The site on this DUF305 domain-containing protein from Bordetella posed a problem of mixed chemistry. Its largely helical surface interleaved acidic side chains with lysines and exposed leucines, so a binder had to cover nonpolar patches while accommodating closely spaced charges of both signs. All structures and outcomes described here came from computational prediction, and none was measured in an assay.

Target sequence: MPTQAQQTAAPAGGAVSAQHDKAMGELAGADKDFLENAAQSGHFEIEGSKLALEKSGNADVKTFAQKMIDEHGKVGAALAALAKQKGYDAPSGPSLMQQAKLKTLDMSDDGFDKRYAEMVGVTAHEDAVTLFRKASEEAKDPDVKAFAAKTLPALKEHLTASRALQSKVGGGK

The starting binder was a 114-residue nanobody (VHH): QVQLVESGGGLVQAEGSLRLSCLVSGDISGSFFMGWYRQAPGKQREFVARILSYLLIRYADSVRGRFTISKDNSKKTLYLQMGSLQPEDTAVYYCRLIDYGDYWGQGTQVTVSS

Residues were numbered sequentially along each chain, not by an antibody scheme. Each trial altered the working design, meaning the best design up to that point.

Trial 1 made Phe33Pro+Arg58Asp. Phe33, in the binder's CDR1 loop, had packed against target Glu54, while Arg58 in CDR2 lay near the like charge of target Lys55. The variant was predicted to be a much weaker binder than the working design. It had no reliable pose, and either a distorted backbone at the proline or the reversed charge could have been responsible.

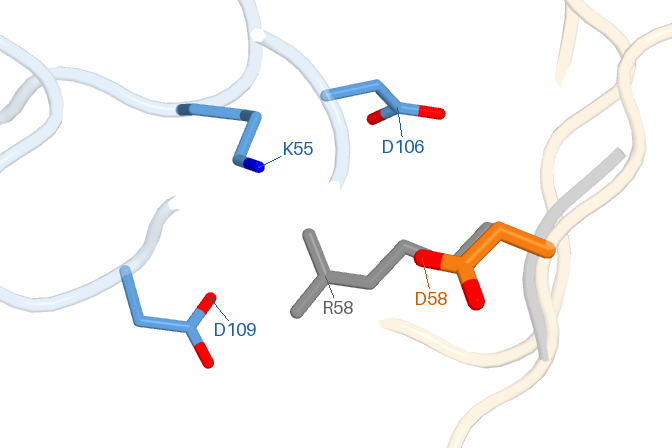
Arg58Asp laid onto the earlier pose near target Lys55, Asp106 and Asp109, with the old side chain gray, the new one orange and target residues blue. Dashes in these pictures mark polar contacts in a single prediction; the text follows the consensus of the predictions, so the two can differ.

Trial 2 combined Phe33Tyr+Arg96Leu. Phe33 had rested on target Glu54, and Arg96 in CDR3 had only grazed target Leu53 and Glu54. With these changes, the binder likely ranked below the working design in predicted binding. It could not be placed with confidence, and the effects of adding a hydroxyl and removing a positive charge could not be separated.

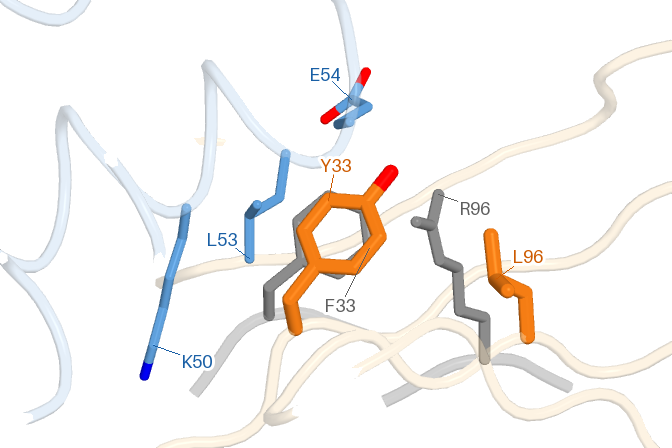
Phe33Tyr+Arg96Leu beside target Lys50, Leu53 and Glu54.

Trial 3 introduced Arg50Ala+Leu56Ser, both in CDR2. Arg50 had formed salt bridges with target Glu54 and Asp106, and Leu56 had packed against target Leu102 and Lys103. The variant lost much of its predicted affinity. No dependable pose emerged, plausibly because these short side chains could supply neither the charge pairing nor the nonpolar cover.

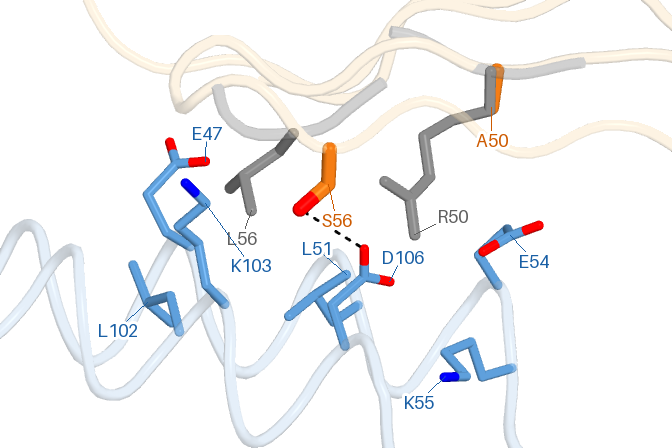
Arg50Ala+Leu56Ser facing target Glu54, Leu102, Lys103 and Asp106.

Trial 4 tested Arg58Glu alone, replacing the arginine that sat close to target Lys55. In its presence, modelled binding appeared greatly diminished. The pose became uncertain. Although an acid might have been expected to suit the lysine, target Asp106 and Asp109 were also nearby, suggesting that the wider acidic surroundings mattered more than one neighboring positive charge.

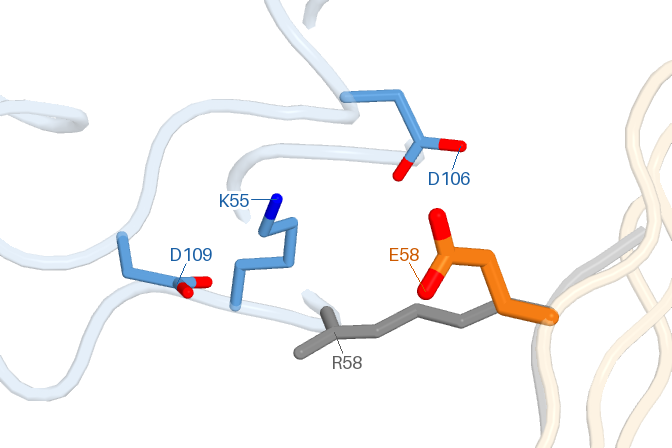
Arg58Glu laid onto the earlier pose near target Lys55, Asp106 and Asp109.

Trial 5 made Ser31Gln+Tyr54Ile. Ser31 in CDR1 had hydrogen-bonded to target Glu47 and, through its backbone, to target Lys50, whereas Tyr54 in CDR2 had no persistent target contact. The pair was expected to improve binding, and it became part of the working design. Gln31 kept both hydrogen bonds, Ile54 also lacked a lasting contact, and binder Ile98 stopped packing on target Lys50. These contacts did not explain the gain, and neither change could be credited alone.

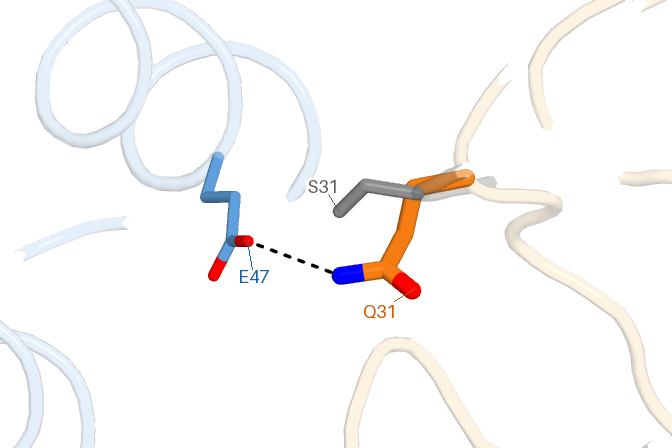
Ser31Gln beside target Glu47.

Trial 6 introduced Leu55Phe+Leu56Tyr in CDR2. In the updated working design, Leu55 had packed on target Gln99, and Leu56 on target Leu102 and Asp106. Against the target, the variant performed far worse in the predictions. It yielded no trustworthy pose. Two adjacent aromatic rings may have been too bulky for the space that the leucines had filled.

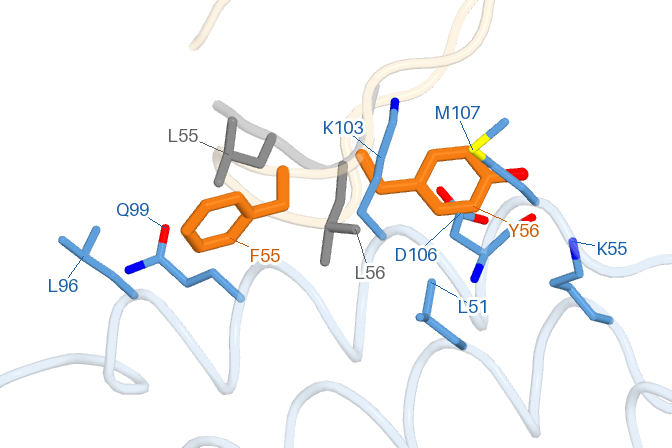
Leu55Phe+Leu56Tyr laid onto the earlier pose near target Gln99, Lys103 and Asp106.

Trial 7 combined Arg50Thr+Leu52Val. Arg50 had bridged target Glu54 and Asp106, while Leu52, also in CDR2, had packed on target Glu47, Lys50 and Leu51. The variant was modelled as a far weaker binder than the working design. Its placement was unreliable. Threonine could not form salt bridges and valine had less reach than leucine, so both may have contributed.

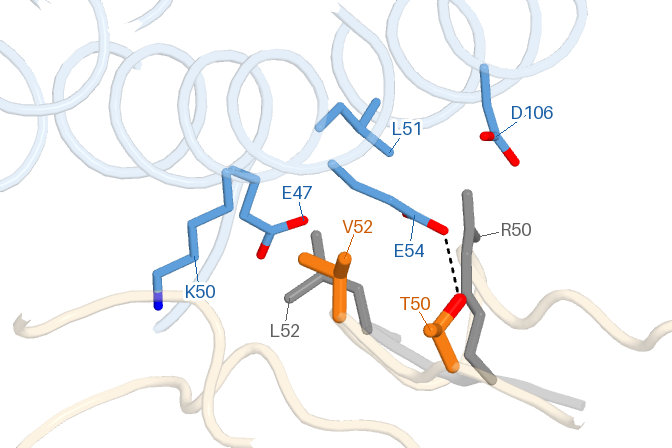
Arg50Thr+Leu52Val facing target Glu47, Lys50, Leu51, Glu54 and Asp106.

Trial 8 made Arg50Val+Arg58Trp, replacing the binder's partner for target Glu54 and Asp106 along with the arginine near target Lys55. The binder now likely ranked far below the working design in computed binding. Again no pose was convincing. Removing two positive charges probably left the target's acidic patch without partners.

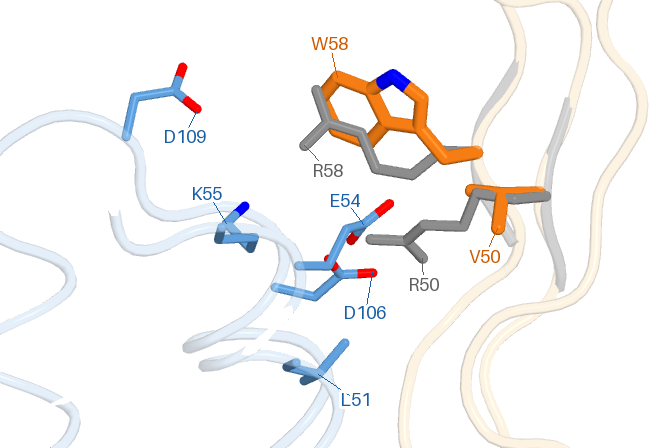
Arg50Val+Arg58Trp laid onto the earlier pose near target Glu54, Lys55, Asp106 and Asp109.

Trial 9 introduced Phe33Leu+Leu52Phe. Phe33 had packed on target Lys50 and Glu54, and Leu52 on target Glu47, Lys50 and Leu51. The variant gained predicted affinity and became the working design. Leu33 retained the Glu54 contact, and Phe52 covered the same residues as its predecessor. Binder Gln31 newly packed against target His43 and hydrogen-bonded to its side chain and backbone. Moving the ring from CDR1 to CDR2 may have let the loops settle more closely, although the two changes were not tested separately.

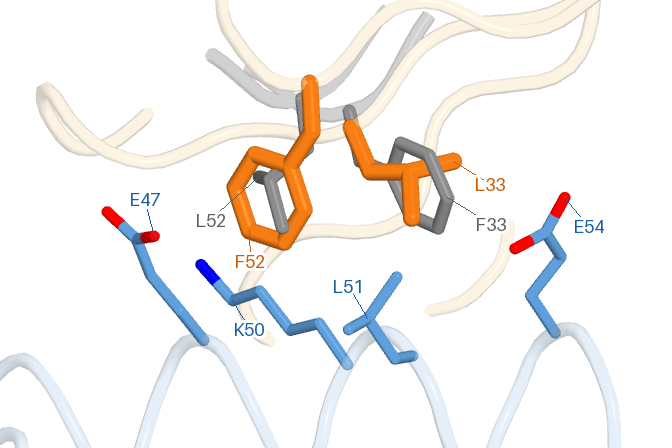
Phe33Leu+Leu52Phe against target Glu47, Lys50, Leu51 and Glu54.

Trial 10 combined Arg58Val+Ile98Val. Arg58, still near target Lys55, had by now packed on target Asp106, and Ile98 in CDR3 had lain against target Lys50, Leu53 and Glu54. With both valines present, predicted binding appeared sharply diminished. The model found no secure pose. Loss of the positive charge was a plausible cause, consistent with the other replacements of Arg58, but reduced packing by Val98 may also have counted.

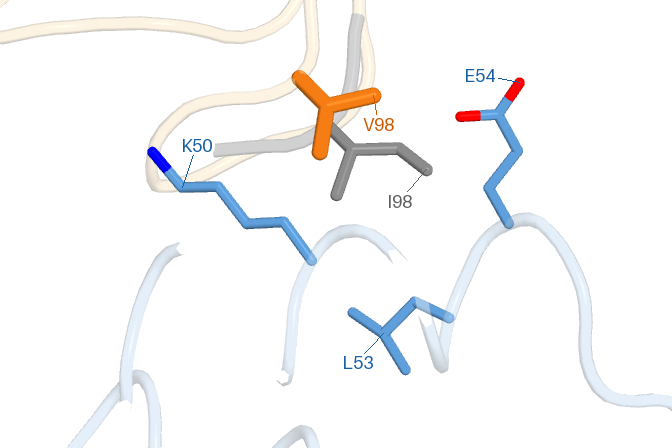
Ile98Val beside target Lys50, Leu53 and Glu54.

Trial 11 tested Ile28Val, at a CDR1 residue with no sustained target contact. The change was expected to leave binding about as it was, and it was not carried forward. Val28 likewise made no lasting contact, so the missing methyl group probably mattered little to the interface.

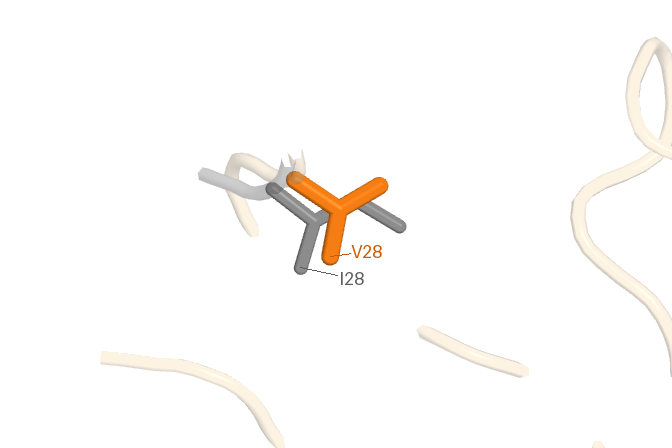
Ile28Val, with no target residue close enough to be drawn.

Trial 12 made Phe52Met+Arg96Asn. Phe52 had covered target Glu47, Lys50 and Leu51, while Arg96 had merely brushed target Leu53 and Glu54. In the computed comparison, the variant performed far worse than the working design. Met52 kept Glu47 and Leu51 but lost Lys50, which binder Leu33 picked up, and Asn96 had no stable contact. Binder Gln31 lost its hold on target His43. Flexible methionine may have supported the loop arrangement less well than the ring, though losing Arg96 could also have been costly.

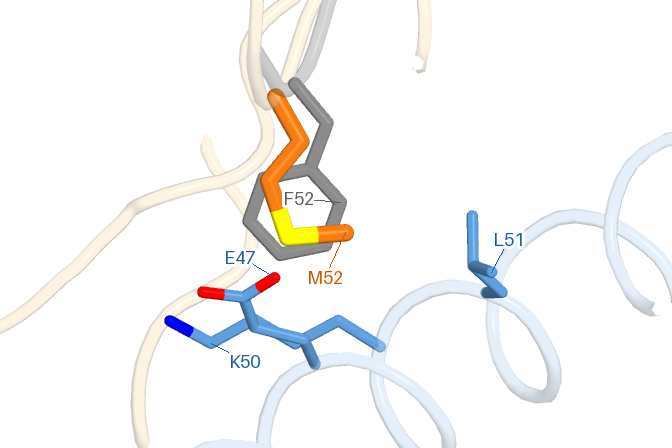
Phe52Met beside target Glu47, Lys50 and Leu51.

Trial 13 tested Phe52Trp alone, enlarging the ring that had lain on target Glu47, Lys50 and Leu51. The variant was predicted to be a much weaker binder than the working design. Trp52 hydrogen-bonded to target Glu47 and packed on Leu51, Leu102 and Asp106, while binder Leu56 lost target Leu102. Binder Gln31 gave up its bonds to target Glu47 and the His43 backbone, bonding instead to the backbone of target Ser92. Despite further new contacts from binder Leu33 and Arg96, the larger ring appeared to have displaced its neighbors from more favorable positions.

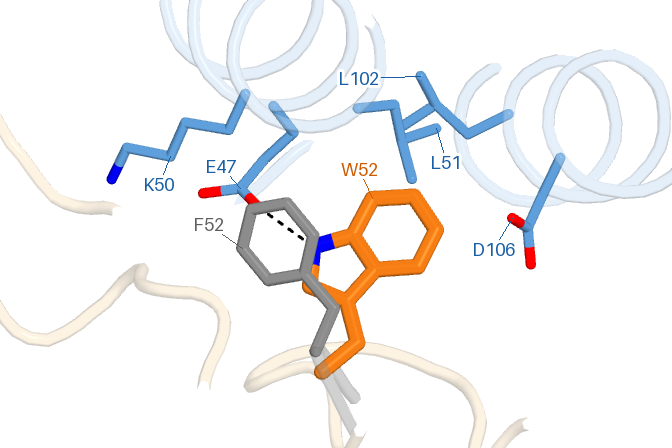
Phe52Trp among target Glu47, Lys50, Leu51, Leu102 and Asp106.

Trial 14 introduced Phe52Tyr+Asp99Arg. Phe52 had packed on target Glu47, Lys50 and Leu51, and Asp99 in CDR3 had formed a salt bridge with that same lysine. With these changes, the binder likely fell far below the working design in predicted binding. No credible pose remained. Arg99 would have replaced an attraction with a repulsion, and the tyrosine hydroxyl may also have fitted poorly.

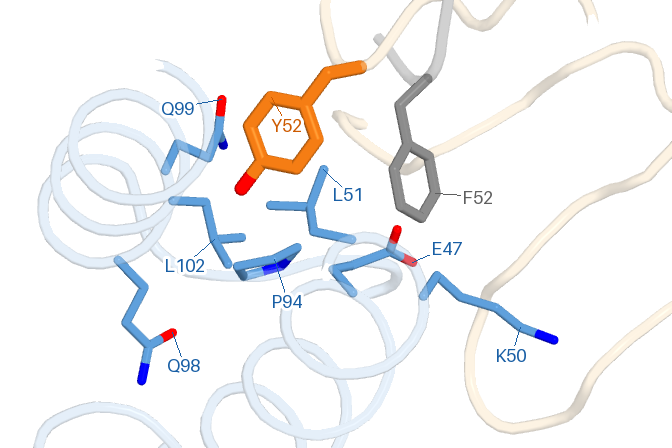
Phe52Tyr near target Glu47, Lys50, Leu51 and Leu102.

Trial 15 combined Leu56Val+Tyr100Asp. Leu56 had packed on target Leu102, Lys103 and Asp106. Tyr100 in CDR3 had packed on target Ile69 and Gly73 and hydrogen-bonded through its backbone to target Gln66. The variant lost predicted affinity. Val56 reached only Asp106, Asp100 kept only the backbone bond, and binder Arg58 no longer packed on Asp106. Thinner packing around CDR2, the added negative charge, or both could have accounted for the decline.

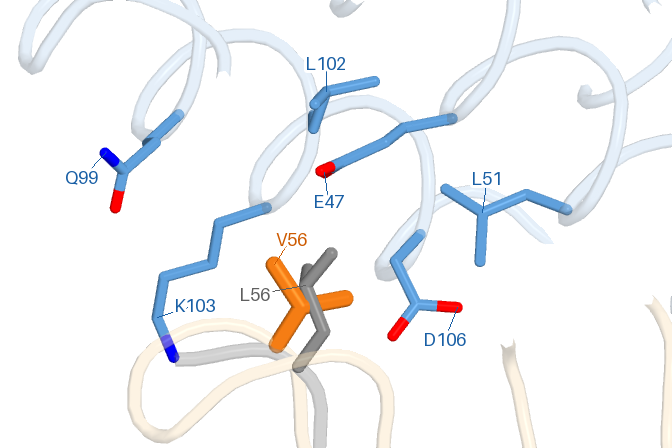
Leu56Val near target Leu102, Lys103 and Asp106.

Trial 16 tested Tyr100Arg alone, replacing the tyrosine that had touched target Gln66, Ile69 and Gly73. In its presence, predicted binding appeared enhanced, and the change was kept. Arg100 preserved the backbone bond to Gln66 but not the ring's packing, so its direct contacts did not explain the gain. Longer-range attraction to target acids such as Asp70 was possible, although no new salt bridge from Arg100 was seen.

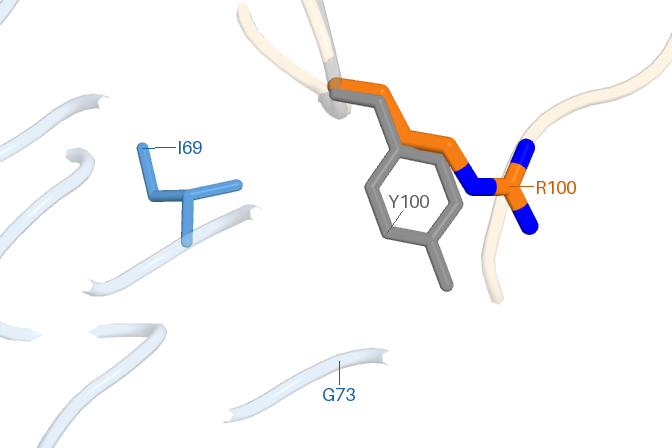
Tyr100Arg beside target Ile69 and Gly73.

The best design overall carried Ser31Gln+Phe33Leu+Leu52Phe+Tyr54Ile+Tyr100Arg and was predicted to bind far better than the starting nanobody. In its confidently modelled interface, binder Ser29 also hydrogen-bonded to target Lys50, and binder Arg58 formed a salt bridge with target Glu54.

Final sequence: QVQLVESGGGLVQAEGSLRLSCLVSGDISGQFLMGWYRQAPGKQREFVARIFSILLIRYADSVRGRFTISKDNSKKTLYLQMGSLQPEDTAVYYCRLIDRGDYWGQGTQVTVSS

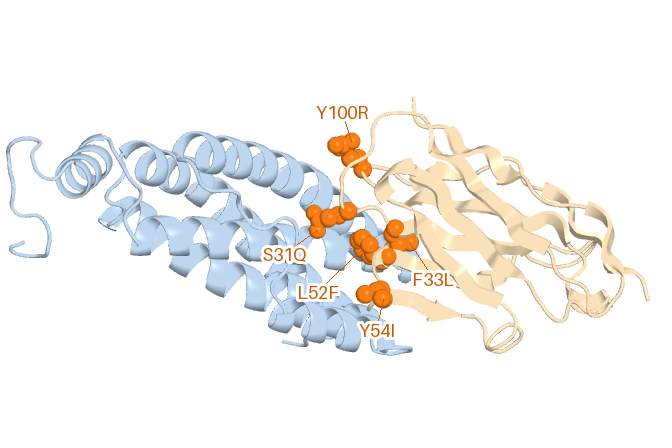
The whole final complex, with the target pale blue, the binder pale orange and the side chains that differ from the start shown as orange spheres.

The predictions favored a binder that met the target's Glu54 and Asp106 with arginines at positions 50 and 58, and paired Asp99 with target Lys50. Around those charges, they favored closely sized nonpolar side chains: binder Phe52, together with Leu33, over the target stretch from Glu47 to Glu54, Leu56 against target Leu102 and Lys103, and Ile98 against target Leu53. At the edges, binder Gln31 supplied hydrogen bonds to target His43 and Glu47, and position 100 held target Gln66 through its backbone, with arginine preferred to tyrosine.

The clearest changes to avoid, each isolated in a single variant, were glutamate at binder position 58 and tryptophan at 52. Combined changes also argued, less specifically, against removing the binder's Arg50 or Arg96, reversing the charge of Asp99, shortening Leu56 or Ile98, and placing aromatic rings at both 55 and 56.